Target, the penicillin-binding C-terminal domain-containing protein from Brachybacterium sp. UMB0905 (possibly one domain of it): MGLGGAPALPSGSLLLENVHRSGGVVNAQVRLARAGTVRAYLWDGTTVLGALDATEHRGGNHRITVELAGKAADGATVRLVASLETANGTAAAASPVD
Starting binder, a nanobody of 116 residues: QVQLVESGGGLVQPGGRLRLSCAASGFTSRPEPMQWYRQSPGTERELVAAIFVFFNFADYGDSVKGRFTISRDNAKTTVYLEMNSLKPEDTATYYCSAYYRSKRYWGRGTQVTVSS

In silico complex, binder last:
């Protein structure tokens, strides 16, 4: 174990839906069970290809957009990796980009 | 200014275990992501494992999945690689790496030798 401070939030506290690429951006719907700080990265398994800086969101449904700032390695699958951080814990989710 | 210092390498028999540590300093905020790479003579560096320090998301190379675990300490300044069921093929110099402000930084490496 040995991982940081606050415990994990229940599964489902952060859900990624409708993750898709449109031109030079990746769009997603983020469902939050509670308010907190959201971060997101585009990740090809080796390199961060784009990032959404920490942003505060209320609970509920939100749309996020992350710009692609680079090209994935040949044959690599790009995933959107997102986190919700609250005073009571953190949650993370990842989804391939179609 | 930015420094990554690996430790914990050594000589171990096949089937053995080792724990590598990487201490990170000189960053204005925590690096994201942090990674372990390895390189054997005559080969390219290969990604072993990565962790997104802020939310404990980890990813692994296929050859080590299930045998290696990457983790971090509570202060998020040290990253670990727990290596179990080591094989001769795992013999390599292991490098800690951090991706920060669109630039990748490297440690000096620590040698792991798995030999009967």
């Amino acid at each position: 174990m040995g991982l940081g401070g606050a415990p994990a939030l229940p599964s489902g506290s952060l859900l990624l839906e409708n993750v898709h690429r449109s031109g030079g951006v990746v769009n997603a719907q983020v469902r939050l069970a509670r308010a907190g700080t959201v971060r997101a990265y585009l990740w090809d398994g080796t390199t961060v290809l784009g990032a959404l800086d920490a942003t505060e969101h209320r609970g509920g449904n939100h749309r996020i957009t992350v710009e692609l700032a680079g090209k994935a390695a040949d044959g690599a699958t790009v995933r959107l990796v997102a986190s919700l951080e609250t005073a009571n814990g953190t949650a993370a989710a990842a989804s391939p980009v179609d | 200014q930015v420094q990554l210092v690996e430790s914990g390498g050594g000589l171990v028999q096949p089937g053995g275990r080792l724990r590598l540590s990487c201490a990170a300093s000189g960053f204005t905020s925590r690096p994201e992501p942090m990674q372990w790479y390895r390189q054997s003579p005559g080969t390219e560096r290969e990604l072993v494992a990565a962790i997104f320090v802020f939310f404990n998301f980890a990813d692994y190379g296929d050859s080590v999945k299930g045998r290696f675990t990457i983790s971090r300490d509570n202060a998020k300044t040290t990253v670990y690689l727990e290596m179990n069921s080591l094989k001769p093929e795992d013999t390599a110099t292991y490098y800690c790496s951090a991706y920060y402000r669109s630039k990748r930084y490297w440690g000096r490496g620590t040698q792991v030798t798995v030999s009967s």

Residues are numbered sequentially along each chain as shown, so the nanobody numbers do not follow an antibody scheme. Structures and binding changes alike are computed here, and no experiment has confirmed them.

The starting nanobody sits on a face of the target built from strands and neighbouring loops. On the target side, Tyr41 and Trp43 offer aromatic surface, Val81, Ala92 and Ala94 a greasy strip, and Arg39 and Arg79 positive charge. Thr46 and Val48 lie in a loop at one edge. Most binder contacts come from CDR2: Phe52 packs against Tyr41 and Trp43, Phe54 against Arg39, Phe55 against Tyr41, Val81, Ser83 and Ala92, and Phe57 against Val81 and Ala94. Asp59 hydrogen-bonds to Trp43 and forms a salt bridge with Arg79. CDR1 adds Glu32 on Tyr41 and Pro33 on Trp43 and Val48, while Tyr99 in CDR3 also meets Val48. Each candidate below is compared with the reference, the best design so far.

The first candidate is N56F. Asn56, in CDR2, has no steady contact with the target, so the mutation asks whether an aromatic ring can find one there. It scores below the reference in the prediction, and the starting design stays. The model does not settle on a position for Phe56, so the contacts give no clear reason.

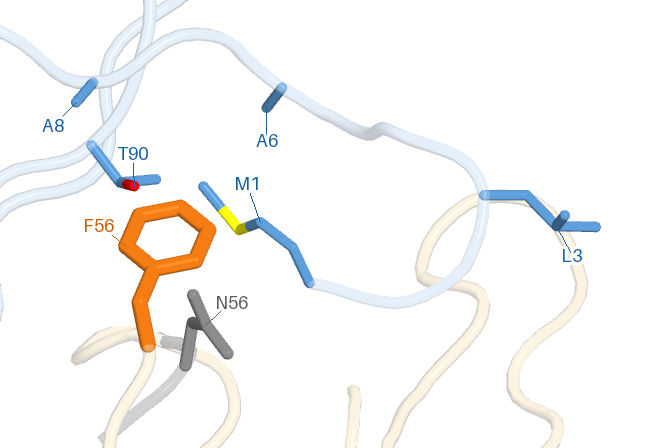
N56F, with the old side chain in gray, the new one in orange and target residues Met1, Leu3, Ala6, Ala8 and Thr90 in blue. Here and below, any dashes link polar atoms that lie close in one sampled model; the text counts only contacts that most of the models share.

P33V + R104Y changes CDR1 and CDR3 together. In the reference, Pro33 packs against Trp43 and Val48, and Arg104 only grazes Thr46 and Thr47. The pair is predicted to be beneficial and becomes the new reference. Val33 keeps Val48 but drops Trp43, while Tyr104 packs against Thr47 and its side chain hydrogen-bonds to the backbone of Val48. Leu47 and Asp59 now pack against Trp43, although Gln35 loses its hydrogen bond to the Thr46 backbone and Phe57 its contact with Ala94. The new Tyr104 contacts may help, but the two mutations arrive together and the gain cannot be divided between them.

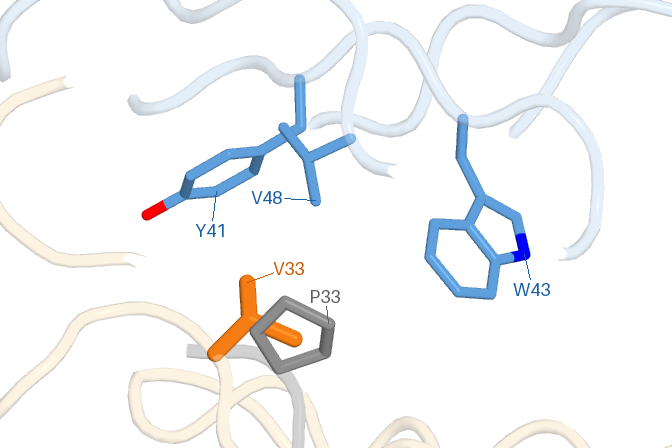
P33V from the P33V + R104Y candidate, beside target residues Tyr41, Trp43 and Val48.

D59L replaces an acidic CDR2 residue that hydrogen-bonds to Trp43 and packs against it. This candidate is predicted to be strongly deleterious, so the reference is unchanged. No reliable placement emerges for Leu59. Leucine carries neither charge nor hydrogen-bonding groups in its side chain, so loss of the polar link to Trp43 is a likely cause.

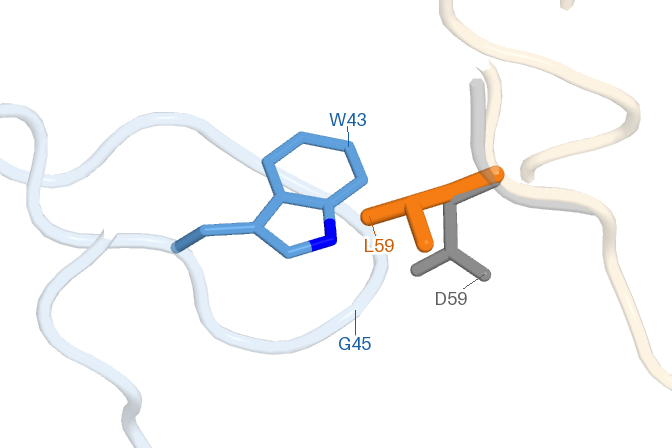
D59L laid onto the earlier design's pose, with target residues Trp43 and Gly45.

F55Y + Y99N touches two aromatic positions. Phe55 covers Tyr41, Val81, Ser83 and Ala92, and Tyr99 in CDR3 packs against Val48. The candidate comes out far behind in the prediction and is not carried forward. Neither new side chain is placed with confidence. Asparagine lacks the ring that tyrosine lays on Val48, which may contribute, but nothing here separates its effect from that of Tyr55.

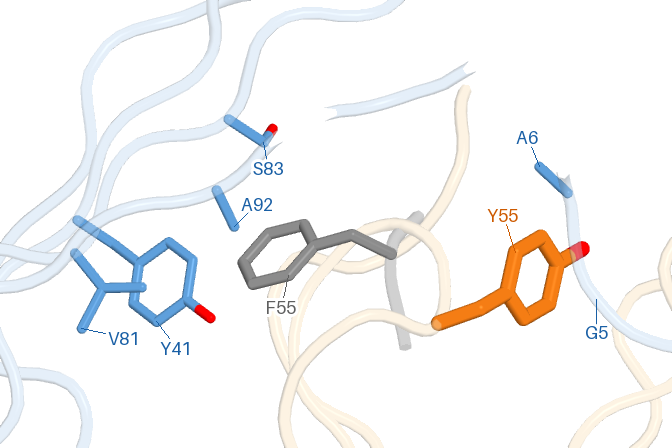
F55Y from the F55Y + Y99N candidate, near target residues Gly5, Ala6, Tyr41, Val81, Ser83 and Ala92.

Y104G tests one of the residues brought in by the earlier pair. Tyr104 packs against Thr47 and hydrogen-bonds to the backbone of Val48. Its removal is expected to reduce affinity by a large margin, and the reference keeps Tyr104. Glycine has no side chain to make either contact, which probably accounts for much of the loss. The comparison shows that tyrosine is preferred to glycine here, not how it compares with the original arginine.

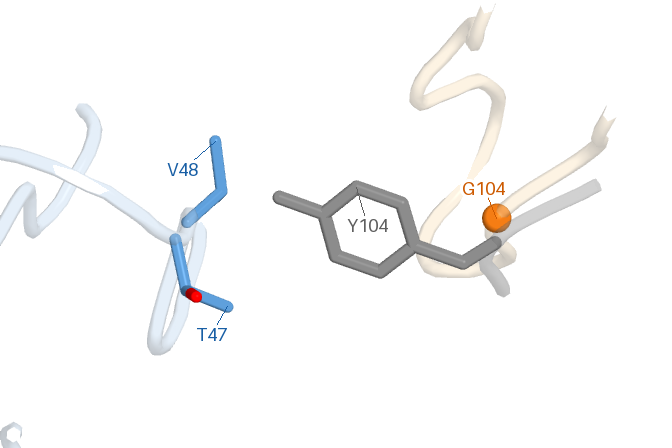
Y104G at the loop formed by target residues Thr47 and Val48.

A50T + F55E works within CDR2. Ala50 is a small residue packed against Trp43, and Phe55 lies over Tyr41, Val81, Ser83 and Ala92. Together the mutations are predicted to be deleterious, and the reference stands. The model is unsure where both new side chains go. Glutamate puts a negative charge where the target is partly nonpolar, a plausible penalty, though Thr50 may share the blame.

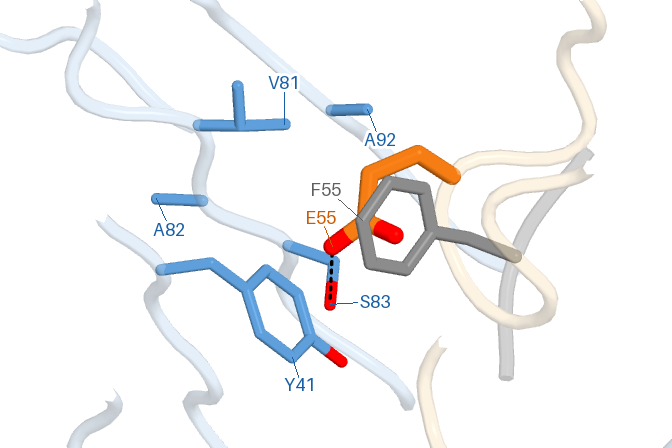
F55E from the A50T + F55E candidate, with target residues Tyr41, Val81, Ala82, Ser83 and Ala92.

A50V + Y99D returns to Ala50, on Trp43, and Tyr99, on Val48. This candidate scores far below the reference, which remains in place. Val50 and Asp99 both lack a dependable pose. A charged aspartate is a poor substitute for an aromatic ring beside a valine, so Asp99 may well hurt, but the share due to Val50 is unknown.

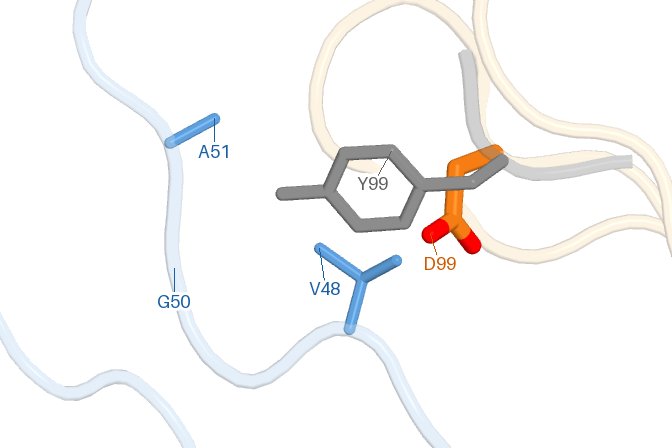
Y99D from the A50V + Y99D candidate, laid onto the earlier design's pose near target residues Val48, Gly50 and Ala51.

F52Q swaps a phenylalanine at the centre of CDR2, packed against Tyr41 and Trp43, for a polar chain. The mutation is predicted to be highly damaging and is dropped. Gln52 has no well-defined position in the model. The likely reason is that glutamine cannot replace the aromatic, nonpolar surface that Phe52 offers to two aromatic target residues.

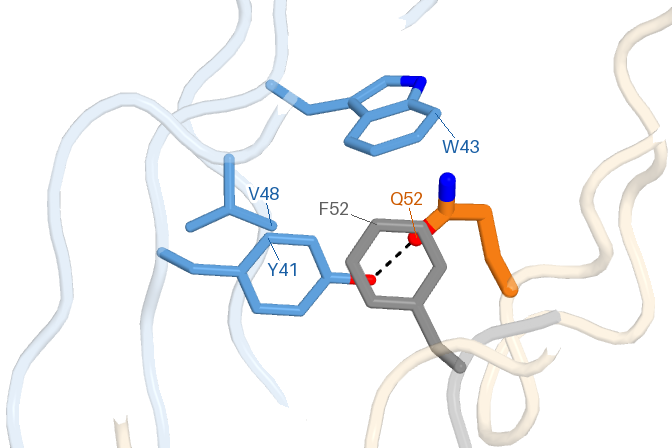
F52Q facing target residues Tyr41, Trp43 and Val48.

F54Y adds a hydroxyl group to the ring that packs against Arg39. The prediction calls it neutral, and the reference keeps Phe54. Tyr54 still packs against Arg39; Phe55 picks up Ala82, while Asp59 no longer packs against Trp43. Keeping the aromatic ring is probably why so little changes.

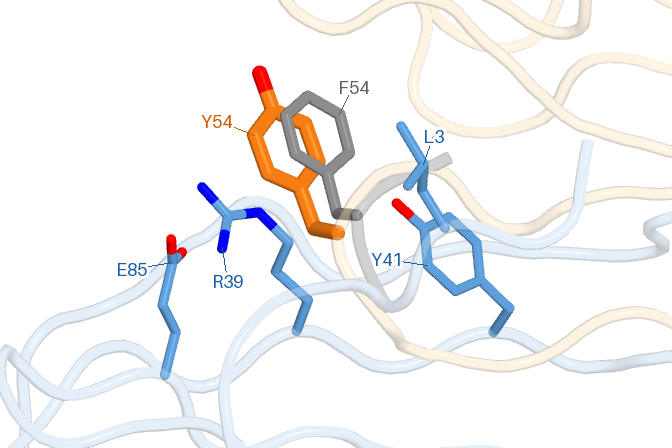
F54Y beside target residues Leu3, Arg39, Tyr41 and Glu85.

F54V puts a smaller, non-aromatic side chain at the same place, again starting from Phe54 on Arg39. It comes out behind in the prediction, so phenylalanine stays. Val54 still reaches Arg39, but it has less surface to offer and no ring, which may explain the loss.

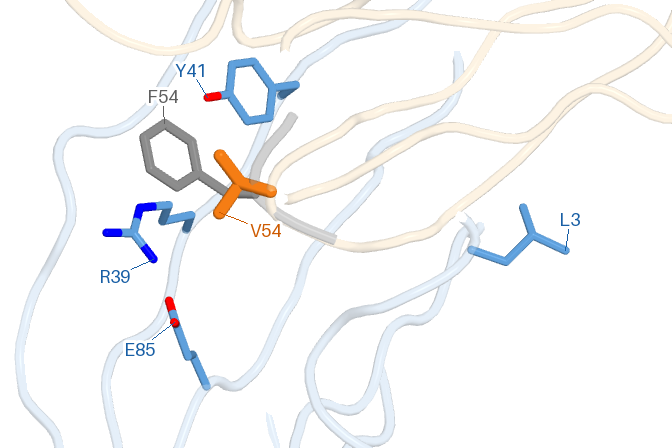
F54V beside target residues Leu3, Arg39, Tyr41 and Glu85.

F57W enlarges an aromatic residue in CDR2. In the current reference, Phe57 makes only marginal contact with Val81. The mutation is expected to enhance affinity, and Trp57 enters the reference. The new side chain packs against Trp43. Tryptophan's larger aromatic surface is the likely advantage.

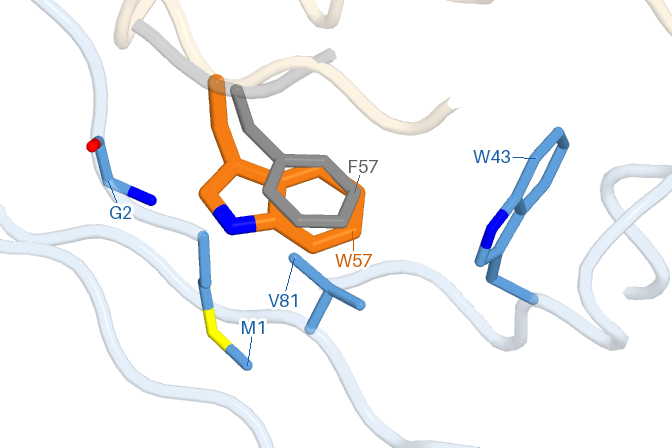
F57W with target residues Met1, Gly2, Trp43 and Val81.

F52G goes back to Phe52, which now packs against Tyr41, Trp43 and Val48, and removes its side chain altogether. The candidate is predicted to be severely deleterious, and Phe52 remains. With glycine there is no side chain left to cover those three residues, so lost packing is the simplest explanation.

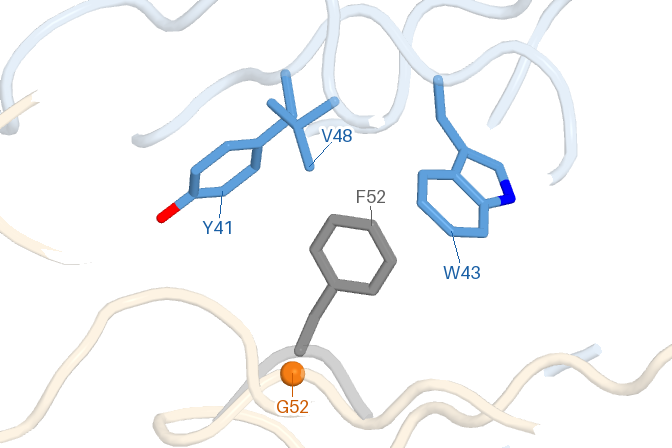
F52G laid onto the earlier design's pose over target residues Tyr41, Trp43 and Val48.

F54E places an acidic side chain where Phe54 packs against Arg39. Opposite charges might be expected to attract, yet this candidate scores below the reference and is set aside. Glu54 forms no salt bridge with Arg39 in the model and makes only slight contact with Thr90. Trp57 gains Ala94, while Tyr99 loses Ala51. Loss of the ring's packing on Arg39 is a reasonable explanation.

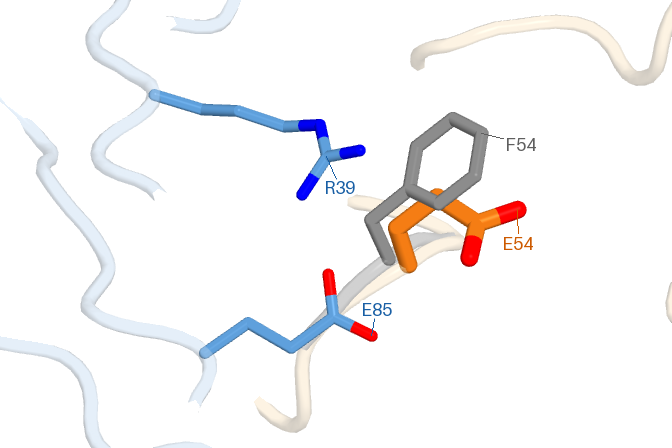
F54E near target residues Arg39 and Glu85.

N56K revisits Asn56, which still has no steady partner on the target, with a long, positively charged side chain. It is predicted to be deleterious, and asparagine is retained. This is despite new contacts: Lys56 packs against Leu3, Val33 against Tyr41 and Phe55 against Ala82. The contacts do not explain the result.

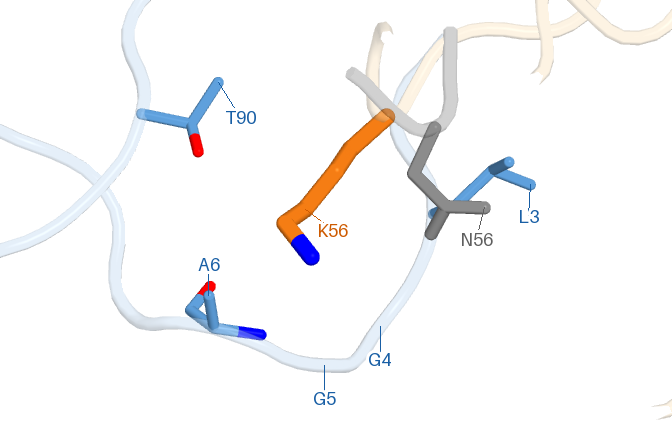
N56K near target residues Leu3, Gly4, Gly5, Ala6 and Thr90.

F55A cuts back a residue with many contacts, since Phe55 packs against Tyr41, Val81, Ser83 and Ala92. The candidate comes out far ahead in the prediction and becomes the reference. Ala55 itself only brushes Ala82, Ser83 and Ala92, but Phe52 gains Val81, and Trp57 gains Arg79 and Ala94. A smaller side chain may leave room for these neighbours to pack better, so counting the contacts of one residue can mislead.

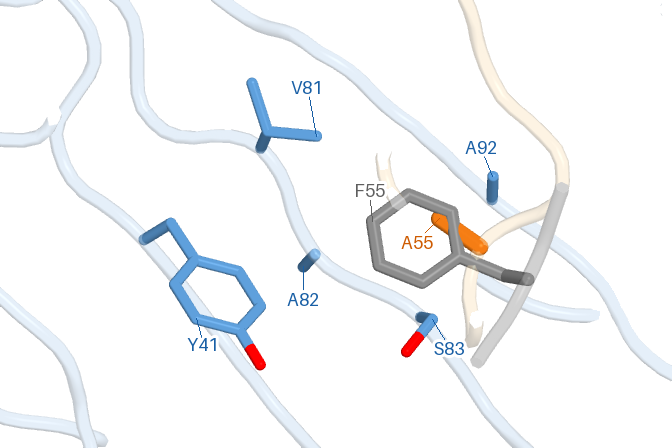
F55A with target residues Tyr41, Val81, Ala82, Ser83 and Ala92.

E32V, in CDR1, replaces a glutamate that both hydrogen-bonds to Tyr41 and packs against it. The change is predicted to be very damaging, and Glu32 stays. Val32 still packs against Tyr41, but its nonpolar side chain cannot make the hydrogen bond, which probably matters. Phe52 also loses Val48, and Tyr99 loses Tyr41.

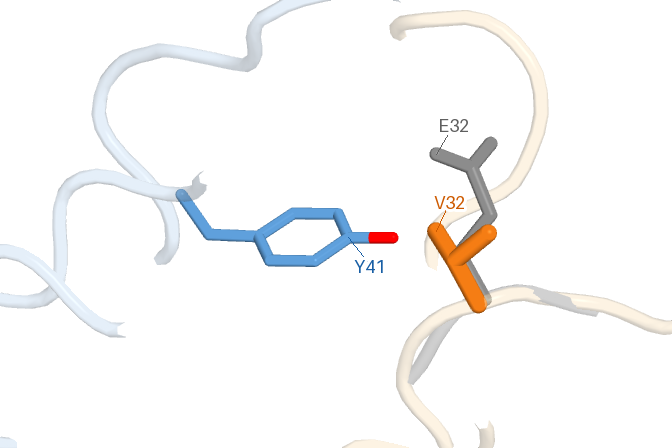
E32V at target residue Tyr41.

F52L keeps position 52 nonpolar but takes away the ring, which in the reference packs against Tyr41, Trp43, Val48 and Val81. A large drop in affinity is predicted, and the reference holds. Leu52 retains Trp43 and Val81 only. Gln35 gains a hydrogen bond to the Thr46 backbone, but Glu32 loses its hydrogen bond to Tyr41, Leu47 its packing on Trp43 and Tyr99 its packing on Tyr41. Nonpolar character alone does not seem to be enough here; the aromatic ring appears to matter.

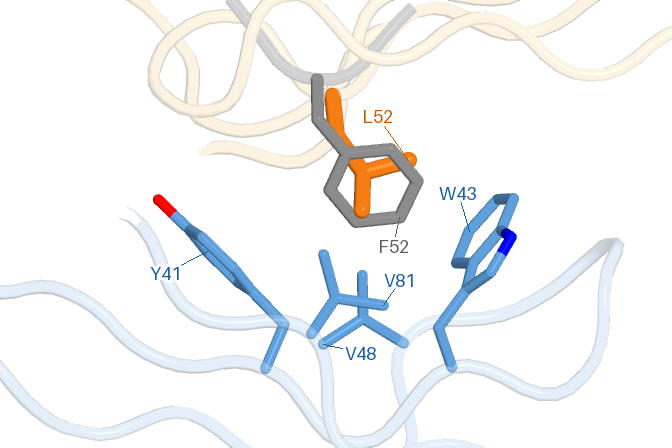
F52L over target residues Tyr41, Trp43, Val48 and Val81.

The best design overall is therefore the starting nanobody with P33V + R104Y + F55A + F57W, predicted to be far better than the start.

Final binder: QVQLVESGGGLVQPGGRLRLSCAASGFTSRPEVMQWYRQSPGTERELVAAIFVFANWADYGDSVKGRFTISRDNAKTTVYLEMNSLKPEDTATYYCSAYYRSKYYWGRGTQVTVSS

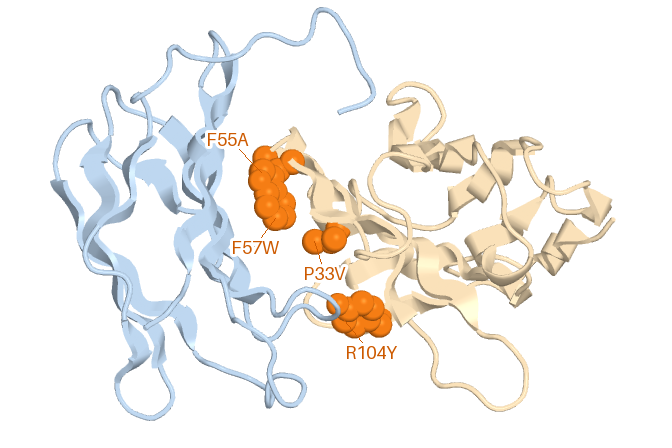
The whole final complex, with the target in pale blue, the binder in pale orange and the side chains that differ from the start as orange spheres.

What this target wants, as far as the predictions go, is an aromatic core in CDR2 framed by a few well-placed polar contacts. Position 52 carries the centre: phenylalanine covers Tyr41, Trp43, Val48 and Val81, and glutamine, glycine and leucine all fall far behind. Position 57 favors tryptophan over phenylalanine, and in the final model it spans Trp43, Arg79, Val81 and Ala94. Position 54 favors an aromatic ring on Arg39, with phenylalanine and tyrosine about equal and valine and glutamate worse.

Between them, position 55 favors small alanine over phenylalanine, at least once Trp57 is present. Tyrosine and glutamate there appear only in losing pairs, so their own effects are uncertain. Asn56 is best left alone, since both phenylalanine and lysine score lower.

The polar contacts are specific. Asp59, which bonds to Trp43 and Arg79 in the final model, should stay acidic rather than become leucine, and Glu32 should keep its hydrogen bond to Tyr41. In CDR3, Tyr104 suits the loop at Thr47 and Val48 and should not be trimmed to glycine. Tyr99 probably deserves to stay too, although asparagine and aspartate were tried only alongside other mutations. The same doubt covers Ala50, and the separate value of Val33 is unknown. The predictions favor keeping the aromatic core and these polar partners, and avoiding polar or shortened side chains at position 52.